The target is the copper binding protein CusF from Alphaproteobacteria.

Target sequence: MKKILPAILLAIATAGASQPAFAHGATQPKHGGIVSMSGETLFELVNAPTGIQLFVVDDDEPVVATAMTAKLSLDAGGKTQNIMLKPAAGNRFDGPVLKLKPGAKLGVLVIDKTSQAHLGTTFIIK

Starting binder sequence: MSYEEMRRELERLIREHRDAIVDYEDLRMFAYLLQRGDRPGEYSEEFEEMLDRAIRELYEEYFEQ

In silico complex, binder last:
Amino acid sequence: MKKILPAILLAIATAGASQPAFAHGATQPKHGGIVSMSGETLFELVNAPTGIQLFVVDDDEPVVATAMTAKLSLDAGGKTQNIMLKPAAGNRFDGPVLKLKPGAKLGVLVIDKTSQAHLGTTFIIK
Amino acid sequence: MSYEEMRRELERLIREHRDAIVDYEDLRMFAYLLQRGDRPGEYSEEFEEMLDRAIRELYEEYFEQ
């Protein structure tokens, strides 16, 4: 017993206090990947055995992958390599199997085909 | 893509995604990402010089002020 007072009075466990623990804007991965946010755009990158997966949510709304183009840029060995992703179901874009070393940087660029909006971020692989 | 086109699009990315650009290397990655198409990266020396010039000018203008 660290403190003598019964600080566990029901008044401390108020319902209002539980909301700060789940504040809006928490960036937990939905697909088990790593998350990066730039502006109002949330990107999730999953390095799946079948290939890279990118999920994009813009202003809390999943994008329509088929309405967009998506590319990755790798900085490996002093040479930059671009990789075009393919739109898949929902807000997912699919790429090839990549061997990503810890510390590797990936650039992401997603472009809306109609509006020409540019959505981008960078990832650092852990 | 022309020098003016590249510079304009890269400048737009800086204005809209400043928080995704921490250093010179990040800006360089976006310059390459802006290249049109899904062709394999076959960049001439002239193209690489164009990219390097645009990247250096914009980095100096927006990040070294």
């Amino acid at each position: 017993m660290k403190k003598i007072l019964p600080a566990i009075l029901l008044a401390i466990a108020t319902a209002g206090a539980s909301q700060p623990a789940f504040a809006h804007g928490a960036t937990q991965p939905k697909h088990g990947g790593i998350v990066s946010m730039s502006g109002e755009t949330l990107f999730e990158l999953v390095n799946a055995p079948t290939g890279i997966q990118l999920f994009v949510v813009d202003d809390d709304e999943p994008v329509v992958a088929t309405a967009m183009t998506a590319k990755l840029s790798l900085d490996a060995g002093g040479k930059t390599q671009n990789i075009m992703l393919k739109p898949a179901a929902g807000n997912r874009f699919d790429g090839p199997v990549l061997k990503l070393k810890p510390g590797a940087k990936l650039g992401v660029l997603v472009i809306d085909k109609t509006s020409q909006a540019h959505l981008g971020t960078t990832f650092i692989i852990k | 893509m022309s020098y003016e086109e590249m510079r304009r699009e890269l400048e737009r990315l800086i204005r809209e995604h400043r928080d995704a650009i921490v250093d010179y290397e990040d800006l360089r990655m976006f310059a390459y990402l802006l290249q049109r198409g899904d062709r394999p990266g076959e960049y001439s020396e002239e193209f690489e010089e164009m990219l390097d010039r645009a990247i250096r000018e914009l980095y100096e203008e927006y990040f070294e002020q």

None of these binders has been made or tested, so every structure and binding outcome here is a computed prediction.

## Step 1: positions 20 and 32

Are Ala20Thr and Tyr32His in the binder likely to harm binding? No, they are likely beneficial. In helix 1, Ala20 packs against the target's Thr121 and hydrogen bonds through its backbone to Thr122. Threonine keeps the packing and, with its hydroxyl available, trades that bond for one to target Ser38. In helix 2, His32 keeps the tyrosine's backbone bond to target Asn82 but leaves Thr80.

Elsewhere, binder Glu16 and Arg36 gain bonds to the target's His118 and Lys71, respectively, while Asp23 loses a salt bridge. Neither change can take sole credit, and both enter the parent sequence, the best design so far.

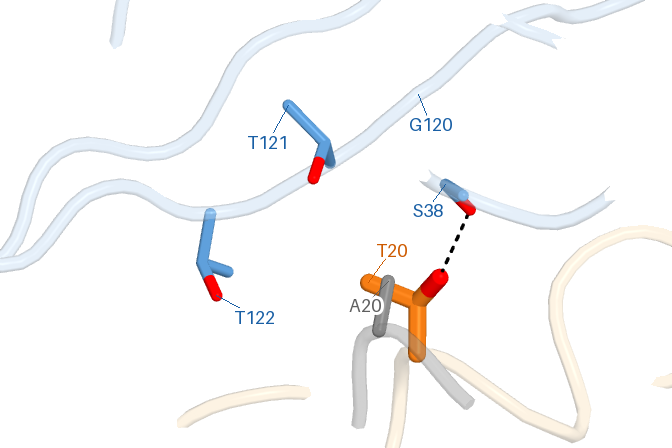
Ala20Thr near Ser38, Thr121 and Thr122, with the old side chain in gray, the new one in orange and target residues in blue. Each close-up shows one of several predicted models, with close polar atoms joined by dashes; a bond that most other predictions lack is treated as absent in the text.

## Step 2: positions 16 and 34

With Glu16His and Leu34Met, is predicted binding tightened or loosened? Loosened, by the look of it, so the parent sequence stays. Glu16 in helix 1 hydrogen bonds to the target's His118, and Leu34 in helix 2 rests against its Leu109 and His118. The variant has no reliable bound structure, but losing a carboxylate and a branched hydrophobic side chain could unsettle this patch.

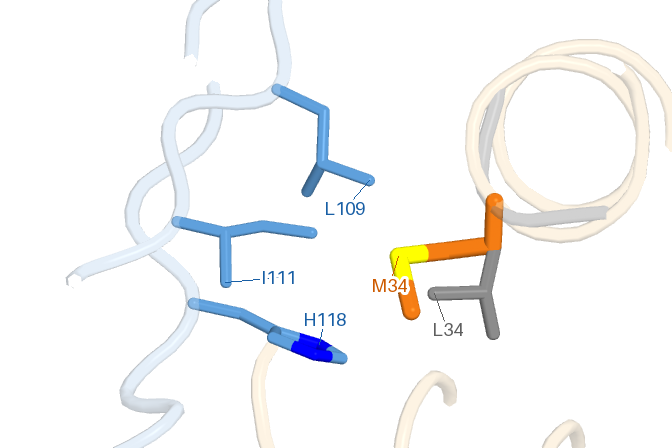
Leu34Met, overlaid on the parent's pose, near target Leu109, Ile111 and His118.

## Step 3: positions 12 and 32

Is the binder predicted to be worse than its parent after Arg12Ile and His32Phe? Yes, much worse, and both are dropped. Arg12 in helix 1 packs against the target's Gln116 and bonds to its backbone, while the backbone of binder His32 bonds to target Asn82. The variant's placement is uncertain. Isoleucine lacks arginine's reach and hydrogen bond donors, which may matter, although the phenylalanine could also contribute.

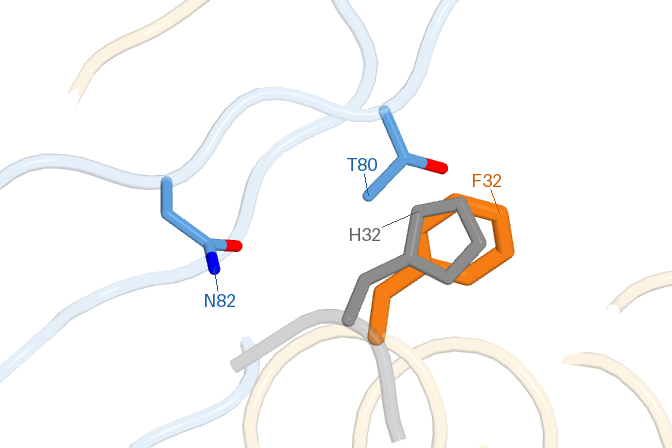
His32Phe beside target Thr80 and Asn82.

## Step 4: positions 17 and 36

After His17Ile and Arg36Gln, is the binder expected to attach better than before? Yes, far better, and both join the parent sequence. Ile17 in helix 1 packs against the target's His118 and Leu119 as histidine does, perhaps favorably because it has no polar atoms to bury. In the loop after helix 2, Arg36 makes backbone bonds to target Lys71 and Asn82, whereas Gln36 bonds to Asn82 alone. Removing a positive charge near that lysine may also help.

Binder Thr20 gains a bond to the target's Gly120 backbone and Leu33 gains packing on Asn82, though Phe30 and His32 lose contacts.

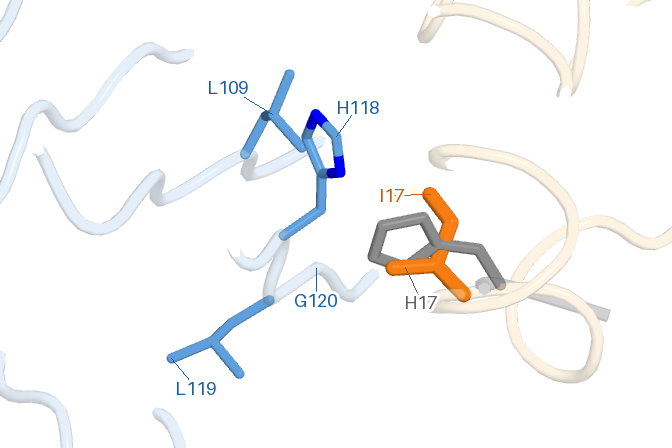
His17Ile among target Leu109, His118, Leu119 and Gly120.

## Step 5: positions 17 and 30

For predicted binding, is the Ile17Tyr and Phe30Tyr variant an upgrade or a downgrade? A steep downgrade, so it is set aside. Binder Ile17 lies against the target's His118 and Leu119, and Phe30 in helix 2 against its Gly107. No dependable complex emerges. Both changes add bulk and a hydroxyl, which these closely packed spots may be unable to accommodate.

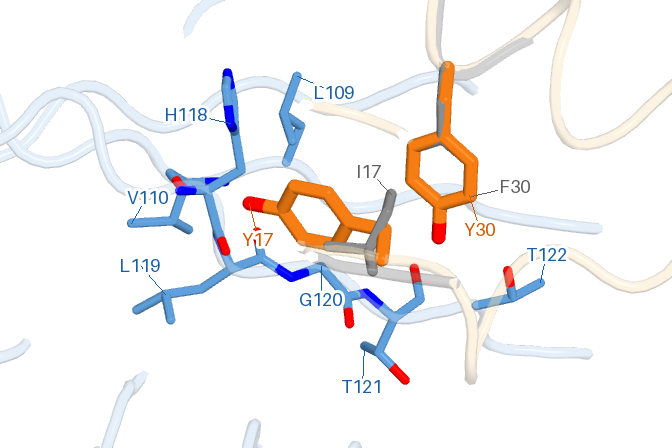
Ile17Tyr and Phe30Tyr, overlaid on the parent's pose, near target Leu109 and His118 through Thr122.

## Step 6: positions 16 and 29

True or false: the Glu16Met and Met29Glu variant is predicted to outbind the parent sequence. False, it should fall far short, and the parent stays. Binder Glu16 bonds to both the backbone and side chain of the target's His118, and Met29 in helix 2 covers its Ser73 and Gly107. The binding mode becomes unclear. Plausibly, one change removes a useful hydrogen bond acceptor while the other forces a charge into a packing site.

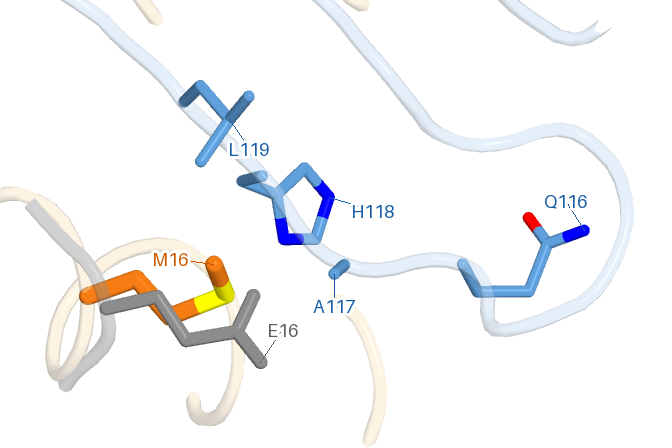
Glu16Met, overlaid on the parent's pose, beside target Gln116 through Leu119.

## Step 7: positions 14 and 16

Are Ile14Val and Glu16Asp likely to harm binding? No, they are likely neutral, and neither is kept. Position 14 in helix 1 makes no lasting target contact with either residue. Asp16 preserves the glutamate's bonds and packing with the target's His118, suggesting that a shorter carboxylate can serve. Binder Leu13 gains contact with target Leu109, without evident benefit.

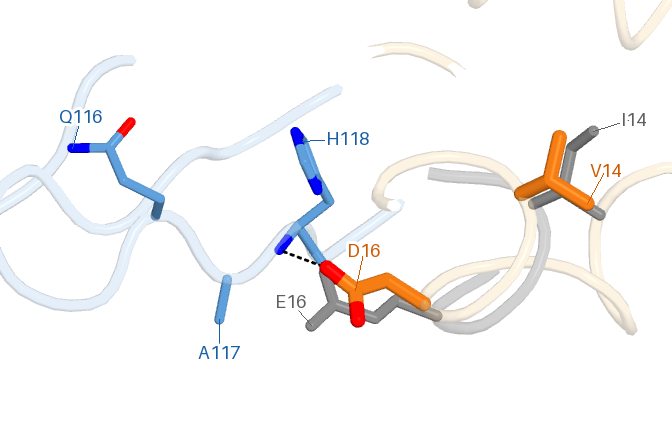
Ile14Val and Glu16Asp, with target Gln116, Ala117 and His118.

## Step 8: positions 29 and 36

With Met29Ile and Gln36Asp, is predicted binding tightened or loosened? Loosened, it appears, so both are discarded. Ile29 abandons the methionine's packing on the target's Ser73 and Gly107 and touches Lys105 instead. Asp36 exchanges the glutamine's bond to target Asn82 for a salt bridge with Lys71.

Binder Glu25 also pairs with target Lys105, and Phe30 gains packing. Exposed salt bridges often contribute little, and these apparently fail to repay the lost contacts.

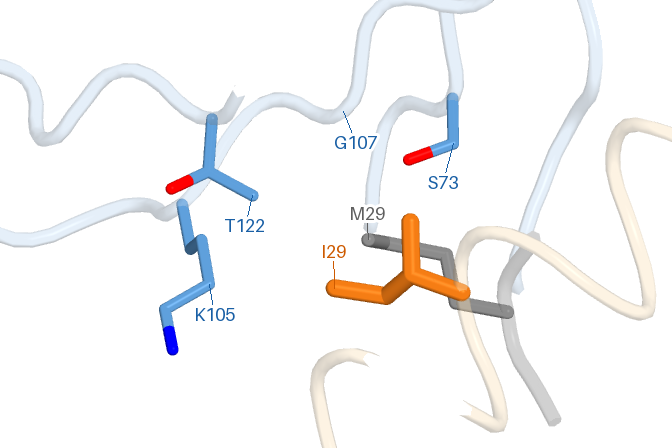
Met29Ile near target Ser73, Lys105, Gly107 and Thr122.

## Step 9: positions 20 and 25

Is the binder predicted to be worse than its parent after Thr20Ala and Glu25Asp? Yes, by a wide margin, and the parent stands. Alanine lacks the hydroxyl of Thr20, which bonds to the target's Ser38 and Gly120 backbone. Glu25 has no stable target contact, but aspartate is a poorer helix former and could weaken helix 2. With no trustworthy structure for the variant, the cause remains open.

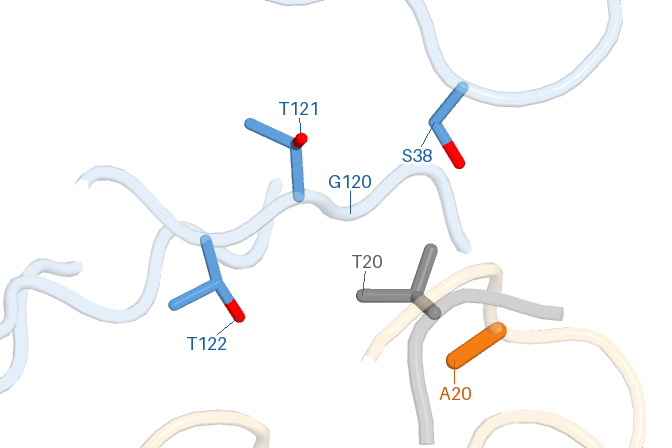
Thr20Ala, overlaid on the parent's pose, near target Ser38 and Gly120 through Thr122.

## Step 10: positions 30 and 34

After Phe30Ile and Leu34Phe, is the binder expected to attach better than before? No, far less well, and neither is retained. Phe30 packs on the target's Gly107, but Ile30 only grazes Val108, Leu109 and Thr121. Phe34 keeps the leucine's contact with target Leu109 and adds His118, yet loses the backbone bond to Lys71.

Despite gains elsewhere, binder Arg12 loses its hold on the target's Ser115, Gln116 and His118. Moving the aromatic ring one helical turn may shift how both helices sit.

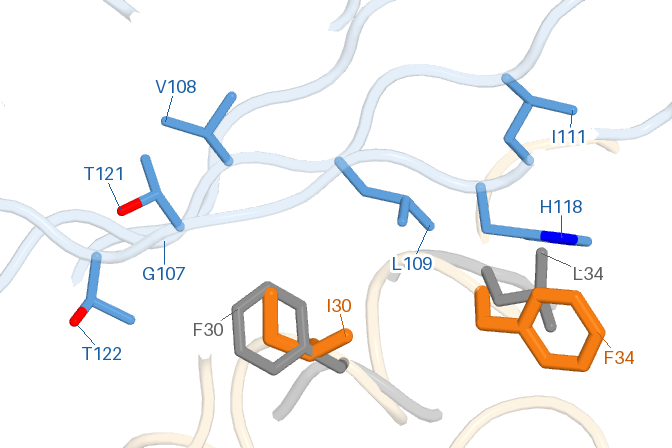
Phe30Ile and Leu34Phe near target Gly107 through Leu109, His118 and Thr121.

## Step 11: positions 33 and 36

For predicted binding, is the Leu33Lys and Gln36Gly variant an upgrade or a downgrade? A major downgrade, leaving the parent in place. Leu33 in helix 2 nestles among the target's Lys71, Leu72, Ser73, Asn82 and Leu109, and its backbone bonds to Lys71. The variant cannot be positioned with confidence. Lysine would probably bury a charge here, while glycine removes the amide with which binder Gln36 can bond to target Asn82.

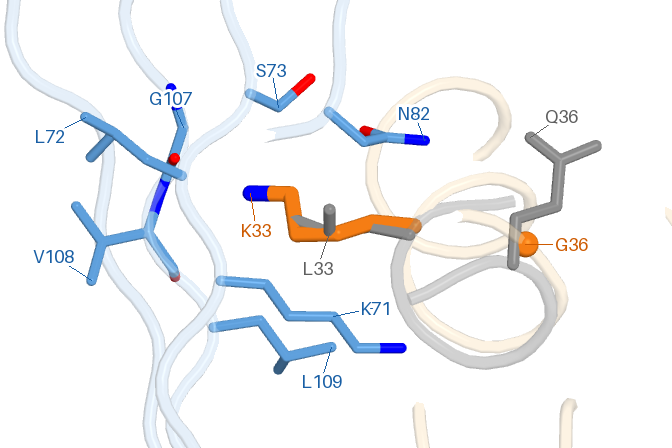
Leu33Lys and Gln36Gly near target Lys71 through Ser73, Asn82 and Leu109.

## Step 12: positions 17 and 33

True or false: the Ile17Val and Leu33Asp variant is predicted to outbind the parent sequence. False, it should do much worse, and it is rejected. No convincing bound arrangement appears. Valine offers less surface than Ile17 to the target's His118 and Leu119, and aspartate puts a charge into Leu33's niche beside target Leu72 and Leu109. Both charges at position 33 now accompany large losses, suggesting a need for hydrophobic packing, although neither is tested alone.

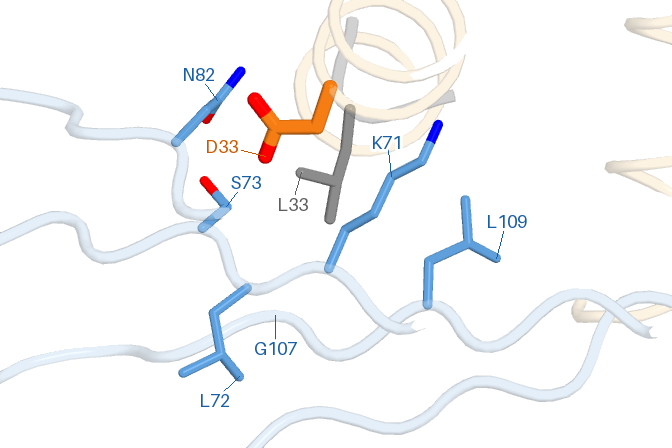
Leu33Asp, overlaid on the parent's pose, among target Lys71 through Ser73, Asn82 and Leu109.

## Step 13: positions 20 and 36

Are Thr20Ala and Gln36Met likely to harm binding? No, they are likely beneficial, and both enter the parent sequence. Ala20 gives up the threonine's hydrogen bonds but still packs on the target's Thr121. Met36 replaces the glutamine's bond to target Asn82 with packing along Asn82, Ile83 and Met84, plus a backbone bond to Lys71. Its long, nonpolar side chain seems well suited to this strand.

Binder Asp19 also gains a bond to the target's Gly39 backbone. The threonine is evidently dispensable here, which casts suspicion on Glu25Asp in step 9.

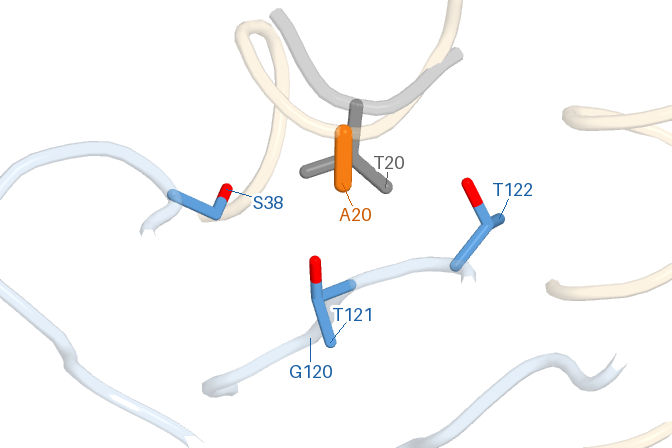
Thr20Ala beside target Ser38 and Gly120 through Thr122.

## Step 14: positions 16 and 24

With Glu16Asp and Tyr24Leu, is predicted binding tightened or loosened? Greatly loosened, by the look of it, so the parent stays. Binder Glu16 bonds to the target's His118, whereas Tyr24 in helix 2 makes no persistent target contact. The variant lacks a credible bound structure, and the contacts do not explain why. Since Asp16 is tolerated in step 7, Tyr24Leu is the likelier cause, perhaps through the binder's own fold.

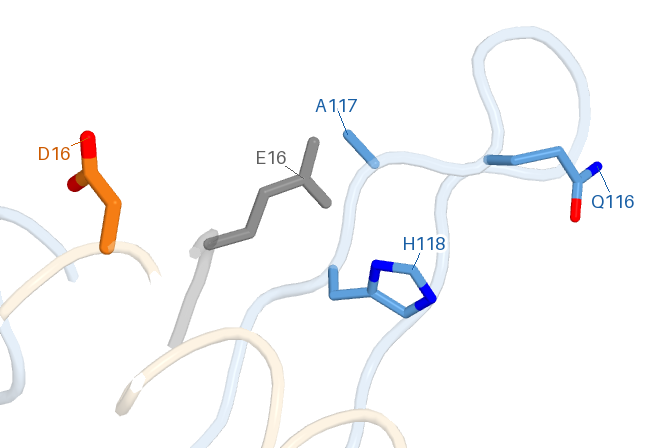
Glu16Asp, overlaid on the parent's pose, beside target Gln116, Ala117 and His118.

## Step 15: positions 13 and 16

Is the binder predicted to be worse than its parent after Leu13Met and Glu16Asp? No, it should bind about the same, and the parent is retained. In helix 1, Met13 keeps the leucine's packing on the target's His118 and also reaches Leu109. Asp16 preserves the bonds to target His118. Binder Arg12 and Asp19 lose contact with the target's Gln116 and Gly39, respectively, so gains and losses may cancel.

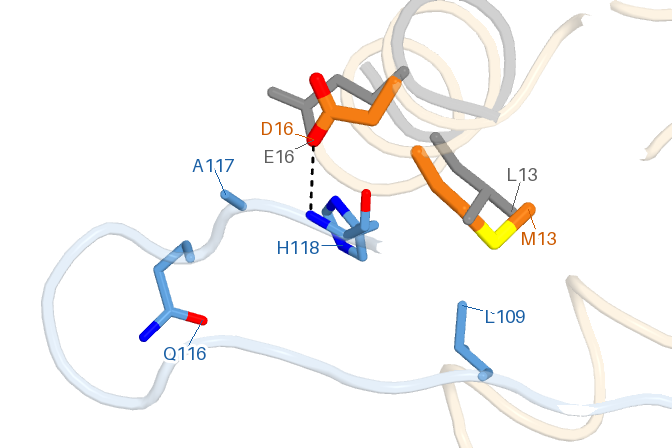
Leu13Met and Glu16Asp near target Leu109 and Gln116 through His118.

## Step 16: positions 13 and 16

After Leu13Gln and Glu16Met, is the binder expected to attach better than before? No, much less well, and both are dropped. Gln13 keeps the leucine's packing and adds a hydrogen bond to the target's His118, but Met16 merely rests against that residue, losing the glutamate's bonds. Binder Arg12 lets go of the target, and Glu25 approaches the like-charged target Asp75. Together with step 6, this suggests that packing cannot replace the carboxylate at position 16.

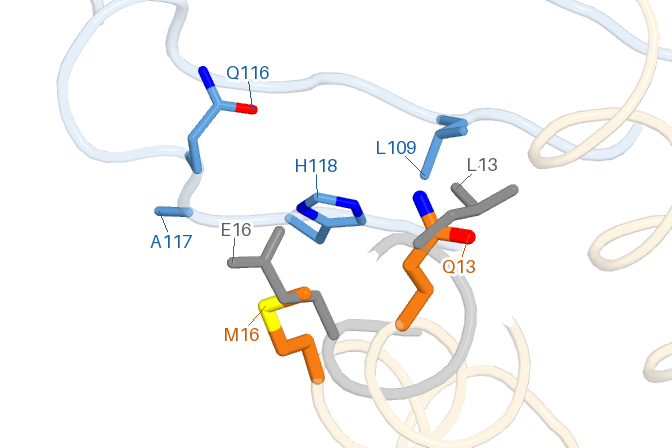
Leu13Gln and Glu16Met near target Leu109 and Gln116 through His118.

## Step 17: positions 16 and 18

For predicted binding, is the Glu16Asp and Arg18His variant an upgrade or a downgrade? Neither; it is a sideways move, and the parent stays. Asp16 again maintains the bonds to the target's His118, and position 18 in helix 1 has no regular target contact before or after. Binder Asp19 loses its bond to target Gly39 at little apparent cost.

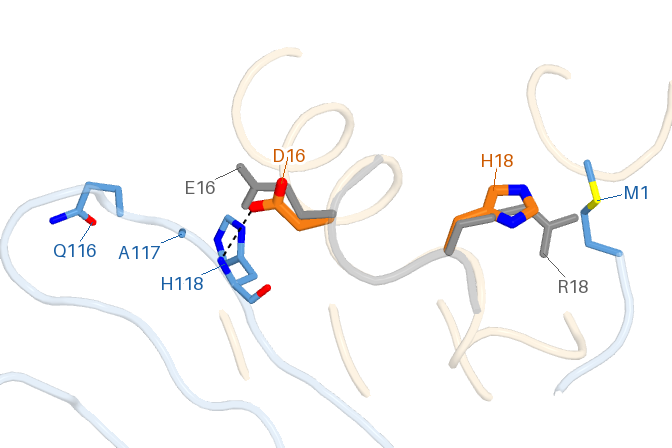
Glu16Asp and Arg18His, with target Gln116, Ala117 and His118.

## Step 18: positions 19 and 36

True or false: the Asp19Lys and Met36His variant is predicted to outbind the parent sequence. False, it should trail badly, and it is discarded. Its position on the target is unresolved. Lysine reverses the charge of Asp19 in helix 1, and histidine puts a polar ring where Met36 lies along the target's Asn82, Ile83 and Met84. Asp19's bond to target Gly39 seems expendable in steps 15 and 17, so the new charge or the disturbed packing is more suspect.

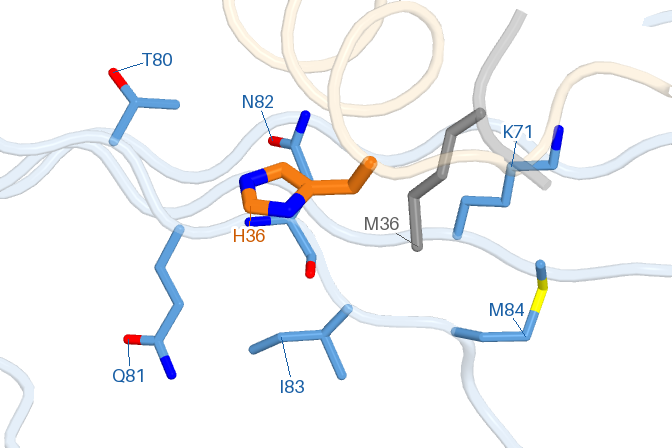
Met36His, overlaid on the parent's pose, near target Lys71 and Asn82 through Met84.

## What CusF wants from a binder

The best design comes from step 13 and carries His17Ile, Tyr32His and Arg36Met, with Ala20 restored. It is predicted to bind far better than the start, with a confidently modelled interface.

Final binder sequence: MSYEEMRRELERLIREIRDAIVDYEDLRMFAHLLQMGDRPGEYSEEFEEMLDRAIRELYEEYFEQ

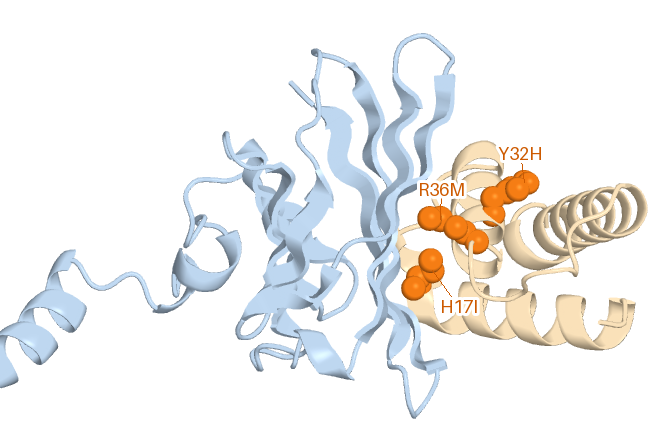
The final complex, with the target in pale blue, the binder in pale orange and side chains that differ from the start as orange spheres.

Because changes come in pairs, individual preferences are inferences. In helix 1, the predictions favor surrounding the target's His118 with Arg12, leucine or methionine at 13, glutamate or aspartate at 16, and isoleucine at 17. A small residue at 20 suits target Thr121.

In and just beyond helix 2, they favor nonpolar packing on the target's strands: Met29 on Ser73 and Gly107, Phe30 on Thr121 and Thr122, Leu33 between Leu72 and Leu109, Leu34 on Leu109, and Met36 along Asn82 to Met84. Binder Asp26 adds a salt bridge to target Lys105, and the binder's backbone bonds to Lys71.

The predictions argue against charges at binder positions 29 and 33, tyrosine at 17 and 30, losing the carboxylate at 16, and trading packing for salt bridges. Binder positions 14 and 18 tolerate the changes tried, but Tyr24 and Glu25 appear best left alone, even without steady contact with the target.